# Tuning a nanobody against a nucleotidyl transferase domain

A phenylalanine sits next to a histidine in one of this target's loops, offering a binder an aromatic surface with charged residues nearby. The target is a polymerase nucleotidyl transferase domain-containing protein from Pseudomonadota, and the binder is a nanobody (VHH).

Target sequence: MKPSLLLQSRKKEILAVFGKYPLICNPRVFGSVSRGDDTENSDIDLLVDAKTGTTLLDLGGLQEELQKLLGIKVDLLTPDDISAHFRDKVLTEAVAL

Starting nanobody: QVQLVESGGGLVQAGGSLRLSCAASGAISRFAEMTWFRQAPGKEREFVAAVMISLGYTTYLPSVKGRFTISRDNAKNTVYLQMSSLKPEDTAVYYCGGSRKGSRGDDDKPDYWGQGTQVTVSS

The two are predicted to dock like this:
């Protein structure tokens, strides 16, 4: 199943996982899913905002739970994780989950 | 531990084309981005183009946008710079750089550098 279809079909479950991490918000997709050209072998690229107090363990834990739920690789990034060469482009292309 | 080796430079007439290659000794999927820089004699090294390895997003120096194309081939652990409509002002040593995942801060200072390949554009 393409990641774009998987995200749509399991959106309620995905949002429930985010509920366990109240400092992590504003989930968006970017990359092939946001462009609509994903394939069955595509990863899911997610962009989130991390409020003050968010740890790397929180981000890693959320990423791991989403990968387990969806059964495909999930790359979870914040704007600060994206180099300045690409940050504005990613922020402009990202689409709310 | 990762080595980057540039190739494909040479002498070309204005309006001509060249394709530069940057071969990595290891998987380029270890990098967050790979970048081309250039340095003309007596000038500081300047950014030319970058590609986000995981997703293929690209960014270009404004003066080369539309003439140069950066791309990657993960299977060959290689990044390319296709240069067309070359001008004498493109004459420089071209360097490949790689920045590892999790590296933040100064995007003009890659963690790994190649040795460079000379590009000379004659009028």
């Amino acid at each position: 199943m393409k990641p774009s279809l998987l995200l749509q079909s399991r959106k309620k479950e995905i949002l429930a996982v985010f509920g366990k991490y109240p400092l992590i918000c504003n989930p968006r997709v970017f990359g092939s899913v946001s462009r609509g050209d994903d394939t069955e072998n595509s990863d899911i690229d997610l962009l989130v905002d991390a409020k003050t107090g968010t740890t790397l363990l929180d981000l890693g834990g959320l990423q791991e739970e989403l990968q387990k739920l969806l059964g495909i690789k999930v790359d979870l990034l914040t704007p600060d994780d994206i180099s300045a060469h690409f940050r504005d482009k990613v922020l402009t292309e990202a689409v709310a989950l | 531990q990762v080595q980057l080796v540039e190739s494909g430079g040479g002498l070309v007439q204005a309006g001509g084309s060249l394709r530069l290659s940057c071969a990595a000794s290891g998987a380029i999927s270890r990098f967050a981005e790979m970048t081309w820089f250039r340095q003309a004699p007596g000038k500081e090294r300047e950014f030319v183009a970058a590609v986000m390895i995981s997703l293929g997003y690209t960014t270009y120096l404004p003066s080369v946008k539309g003439r140069f194309t950066i791309s990657r081939d993960n299977a060959k652990n290689t990044v390319y710079l296709q240069m067309s409509s070359l001008k004498p002002e493109d004459t420089a040593v071209y360097y490949c750089g790689g920045s590892r995942k999790g590296s933040r801060g100064d995007d003009d200072k890659p963690d790994y550098w190649g040795q460079g390949t000379q590009v000379t554009v004659s009028s």

All structures and outcomes here are computed rather than measured. Numbering runs sequentially along each chain and follows no antibody scheme.

That phenylalanine is the target's F86. In the starting model, the binder's E33 in CDR1 and A50, M52, Y57 and T59 in CDR2 gather around it, while framework F47 lies against the target's H85. Each variant makes one replacement in the binder and is compared with the parent, meaning the best design up to that point.

## CDR2 and the surface around F86

M to L at position 52 is expected to weaken binding. The parent's methionine rests on the target's F86, while the leucine variant has no reliable docked model to inspect. Leucine is similarly hydrophobic but branched and less flexible, so it may fit poorly in this parent's arrangement of the loop. M52 stays.

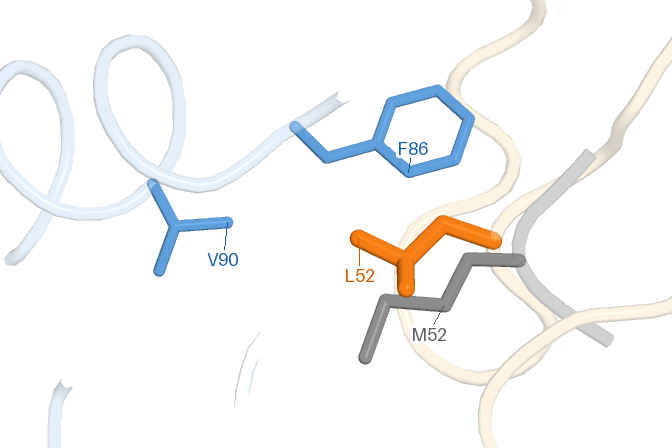
M to L at position 52 beside target F86 and V90, with the old side chain gray, the new one orange and target residues blue. These views use one predicted model apiece and draw its polar contacts as dashes; a bond that most other predictions lack is treated as absent in the text.

T to D at position 58, applied to this binder, yields predicted binding about equal to the parent's. T58 hydrogen-bonds to the target's K89 through its backbone. Aspartate only grazes F86 and K89, and the binder's neighboring T59 loses its hydrogen bond to the target's H85 backbone. A negative charge near a lysine sounds useful, but no salt bridge forms, and the parent is kept.

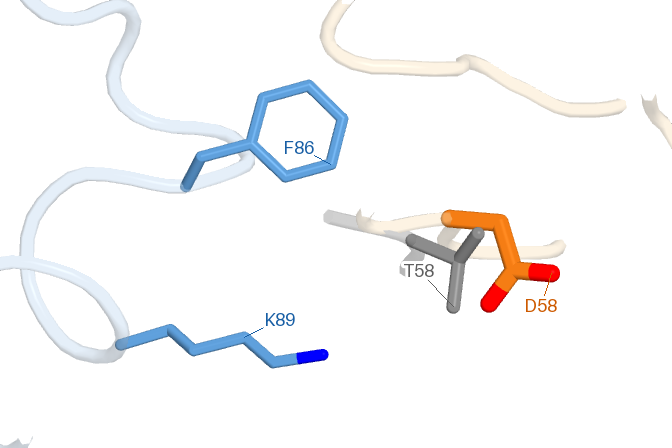
T to D at position 58, with target F86 and K89.

With L to P at position 55 in place, the binder is predicted to outbind the parent. Leucine lies against the target's F30 and D45, and proline keeps both while adding G31. Nearby, the binder's S54 gains a hydrogen bond to target D45, and M52 reaches target F30 and I82. In exchange, binder E33 and A50 lose contacts with H85, and T58 loses its bond to K89. Proline restricts the backbone, so it plausibly holds the CDR2 turn in a shape that suits this patch. P55 is carried forward.

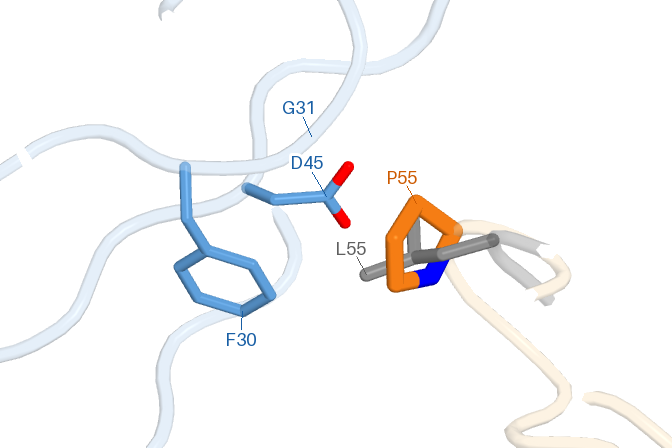
L to P at position 55, with target F30, G31 and D45.

M to P at position 52 makes the modelled binding much worse. In this parent, methionine touches a hydrophobic cluster formed by the target's F30, I82, F86 and V90. The proline variant cannot be placed with confidence. Proline has little reach and no backbone NH, so it could both vacate the cluster and distort the loop. The parent stands.

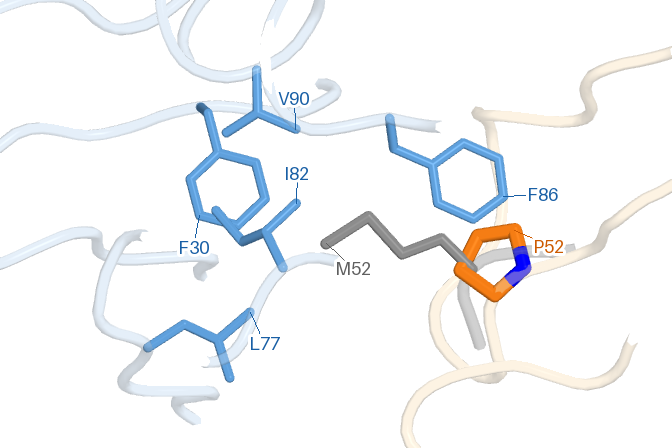
M to P at position 52, with target F30, L77, I82, F86 and V90.

For Y to N at position 57, the predicted call is worse. This CDR2 tyrosine lies against the target's G31, F86, K89, V90 and E93, and hydrogen-bonds to R35, E93 and the G31 backbone. Asparagine retains only the contact with F86. Although it can form hydrogen bonds, it seems too short to reach those partners, and it has no ring to cover the surface between them. Y57 stays.

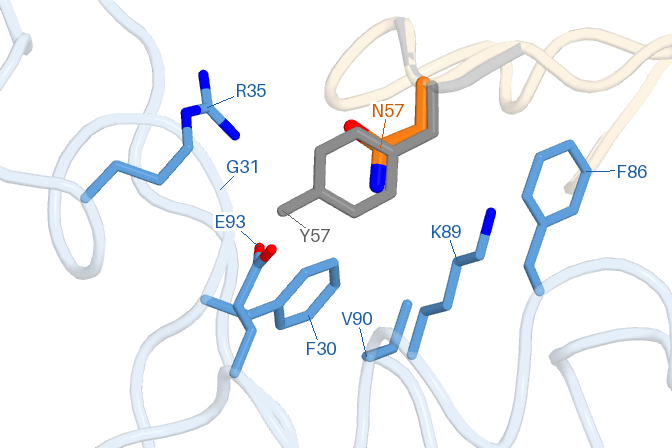
Y to N at position 57, with target residues including G31, R35, F86, K89, V90 and E93.

## CDR3 at the edge of the site

G to S at position 105 is a probable improvement, going by the prediction. Neither residue holds a steady contact with the target, and the only other change is that the binder's M52 lets go of target F30. The contacts do not explain the gain. Serine might limit the flexibility of CDR3, but that is a guess. S105 joins P55 in the parent.

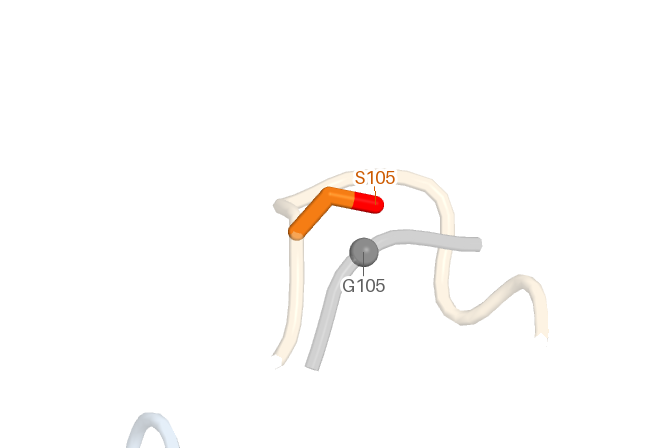
G to S at position 105, with no target residue close enough to be drawn.

D to S at position 108 is expected to weaken binding. This CDR3 aspartate has no lasting target contact, whereas serine brushes the target's S83 and A84, and the binder's M52 regains target F30. Nothing there accounts for the setback, though the aspartate could matter for the loop's shape or charge balance. D108 is retained.

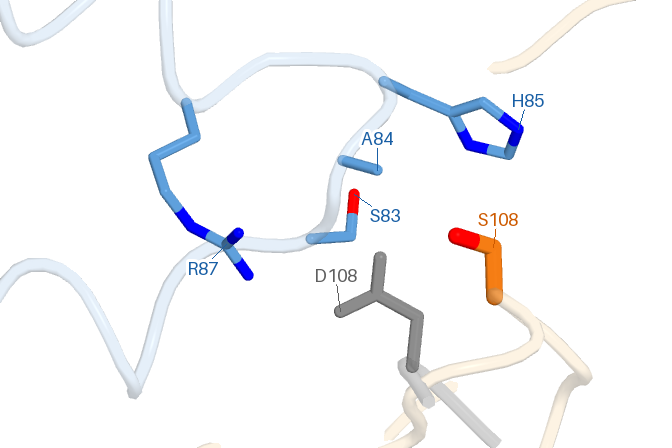
D to S at position 108, with target S83, A84, H85 and R87.

## The F86 patch and the aspartates beside it

M to L at position 52, applied to the current parent, yields a predicted tighter binder. Methionine now touches the target's F86 and V90, and leucine touches F86 alone, so added contact is not the explanation. The same replacement fared worse in the starting design, which lacked P55 and S105. Either or both may have altered the setting enough to suit a less flexible side chain. A replacement's effect can depend on the rest of the sequence, and this time L52 is carried forward.

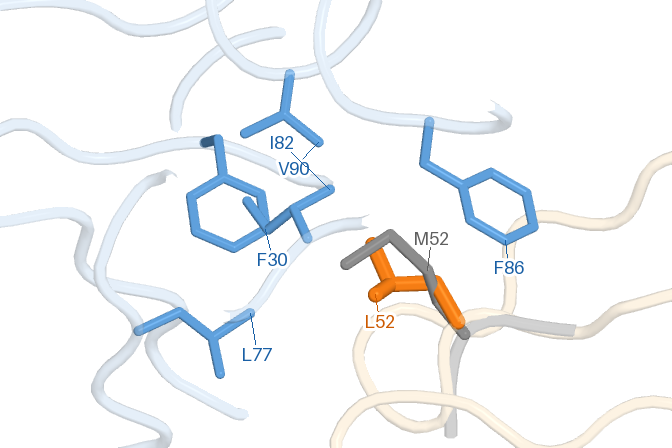
M to L at position 52, with target F30, L77, I82, F86 and V90.

With K to R at position 101 in place, the binder is predicted to underperform the parent. This CDR3 lysine forms a salt bridge with the target's D75 and leans on L77. Arginine keeps both, touches D81 and hydrogen-bonds to the L76 backbone, while the binder's R104 picks up target S83. The extra contacts make the result hard to explain. Perhaps accommodating the bulkier guanidinium group costs more than it returns. K101 stays.

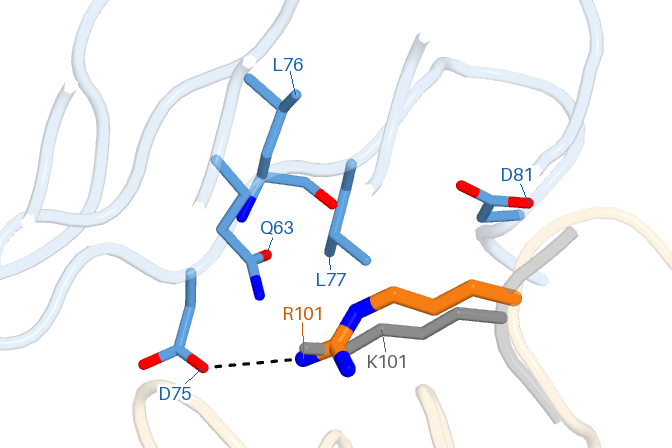
K to R at position 101, with target residues including D75, L76, L77 and D81.

S to R at position 54 makes the binder bind far worse in the prediction. This CDR2 serine hydrogen-bonds to the target's D45 and sits against D75. Arginine still touches D75 and forms a salt bridge with D43, but the bond to D45 goes, as does the contact between binder P55 and D45. The likely problem is size: a long side chain may unseat the turn, even when its charge complements the surface. The parent is unchanged.

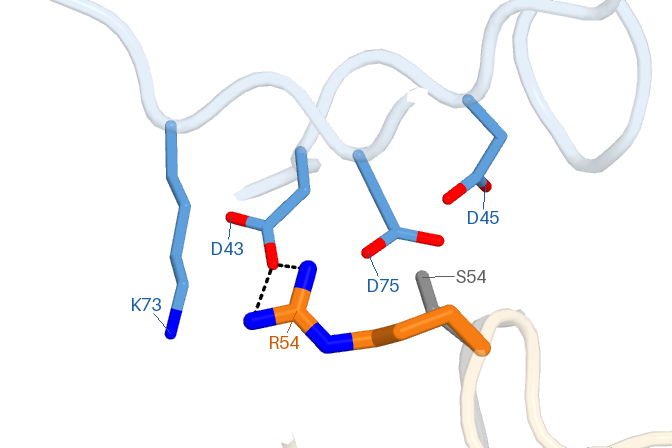
S to R at position 54, with target D43, D45, K73 and D75.

## The ring around H85 and F86

For Y to H at position 57, the computed call is much worse. Histidine keeps contact with the target's F86 and K89 and a hydrogen bond to E93, but gives up tyrosine's bond to R35 and its packing against V90 and E93. Together with the asparagine result, this suggests that a polar group or a small ring is not enough. The site seems to need tyrosine's full length, and Y57 remains.

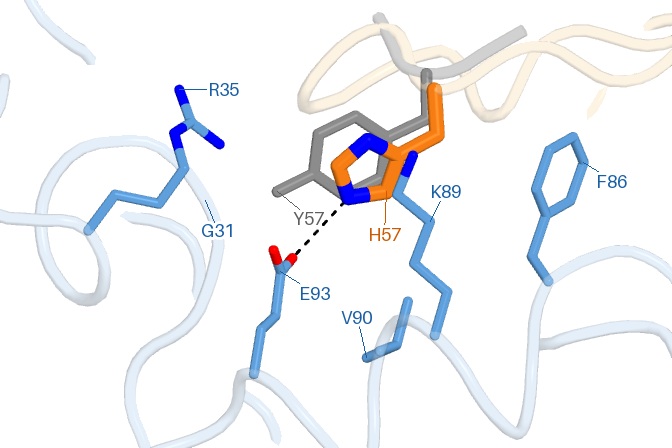
Y to H at position 57, with target residues including R35, F86, K89, V90 and E93.

A to V at position 50 comes out of the modelling as a probable improvement. In this parent, the CDR2 alanine touches only the target's F86. Valine touches both H85 and F86, although the binder's T59 loses contact with H85. The added methyl groups plausibly fill space against those rings without introducing a polar group that needs a partner. V50 goes into the parent.

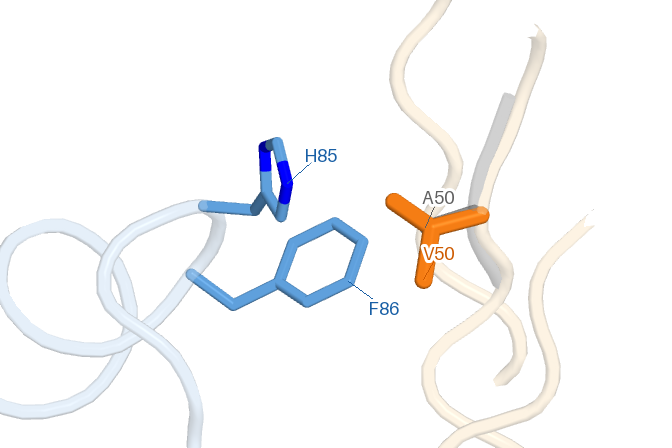
A to V at position 50, with target H85 and F86.

## Polar contacts and the center they surround

D to F at position 107 is expected to weaken binding. By now this CDR3 aspartate forms a salt bridge with the target's R87. Phenylalanine cannot do that, and instead settles against D81, I82 and S83. That partly polar stretch apparently offers too little hydrophobic burial to repay the lost charge pair, so D107 is kept.

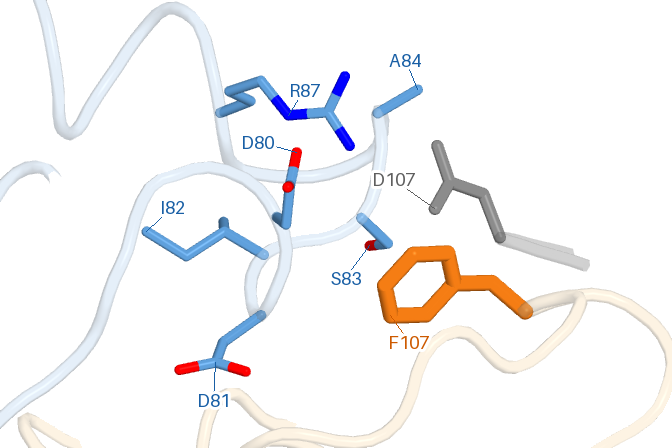
D to F at position 107, with target residues including D81, I82, S83 and R87.

S to D at position 54, applied to this binder, yields a far looser binder in the prediction. The parent's serine hydrogen-bonds to the target's D45 and D75. No dependable pose emerges for the variant, but the chemistry suggests a cause: aspartate would put a negative charge between those carboxylates and remove a hydrogen-bond donor. With both charges faring badly here, a small neutral hydroxyl looks like the best match. S54 stays.

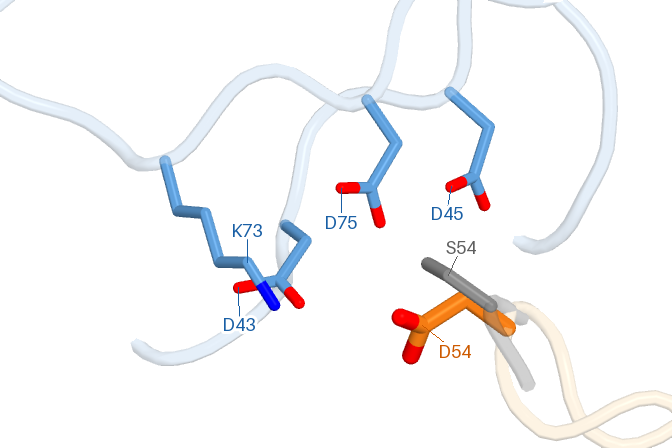
S to D at position 54, with target D43, D45, K73 and D75.

With E to K at position 33 in place, the binder is predicted to fall far short of the parent. This CDR1 glutamate hydrogen-bonds to both the side chain and backbone of the target's S83, and lies against S83 and F86. Lysine merely touches S83. Other contacts shift too: binder V50 trades H85 for S83, L52 reaches L77, T59 regains H85 and Y57 loses K89. Lysine cannot accept hydrogen bonds as a carboxylate does, so the swap probably removes an anchor that positions the neighboring residues. E33 remains.

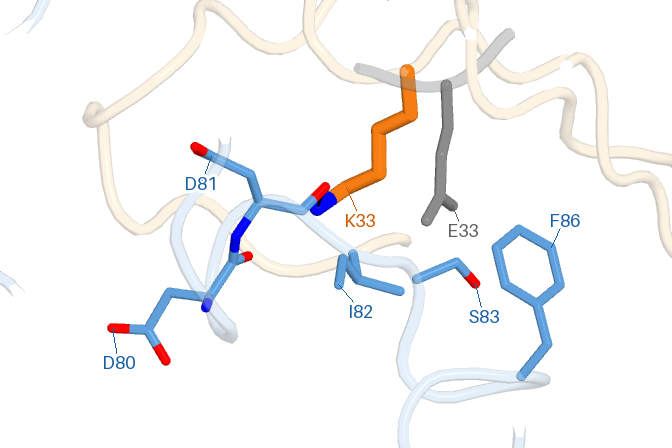
E to K at position 33, with target residues including S83 and F86.

L to Y at position 52 makes the predicted binding much worse. Leucine rests on the target's F86, while the tyrosine variant gives no trustworthy model of the complex. A large, rigid ring with a hydroxyl may simply not fit among the hydrophobic residues here. L52 is kept.

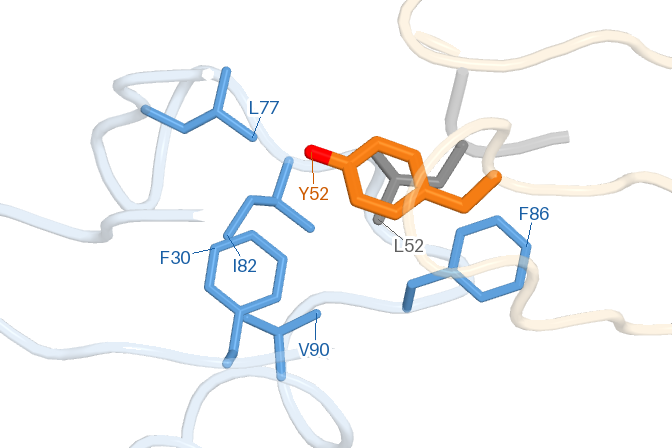
L to Y at position 52, with target F30, L77, I82, F86 and V90.

## What the target wants from a binder

The best design overall carries V50, L52, P55 and S105. It is predicted to bind far better than the starting nanobody, and its interface is modelled with confidence.

Final sequence: QVQLVESGGGLVQAGGSLRLSCAASGAISRFAEMTWFRQAPGKEREFVAVVLISPGYTTYLPSVKGRFTISRDNAKNTVYLQMSSLKPEDTAVYYCGGSRKGSRSDDDKPDYWGQGTQVTVSS

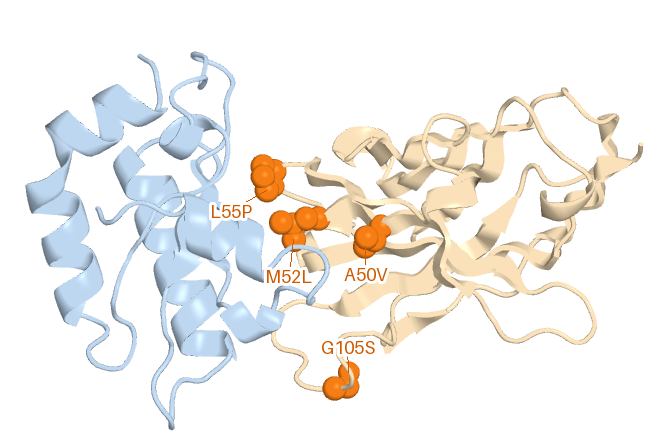
The whole final complex, with the target pale blue, the binder pale orange and the side chains that differ from the start as orange spheres.

The predictions favor a snug hydrophobic fit around the target's H85 and F86. That means valine at binder position 50 and a medium-sized aliphatic side chain at 52, where leucine is preferred only in the background containing P55 and S105. Tyrosine at 57 extends this contact to the target's K89 and V90 and hydrogen-bonds to R35 and E93. Proline suits position 55, against target F30, G31 and D45.

Around that center, they favor specific polar pairings: binder E33 with target S83, a small neutral S54 with D45 and D75, K101 with D75, and D107 with R87. Serine at 105 and aspartate at 108 are also preferred, despite making no steady contact with the target.

The replacements to avoid, on these predictions, are above all proline or tyrosine at 52, arginine or aspartate at 54, a shorter side chain at 57 and charge reversal at 33. Arginine at 101 and phenylalanine at 107 also fare worse despite touching more of the target, so a side chain's fit and chemistry look like better guides here than how much it contacts.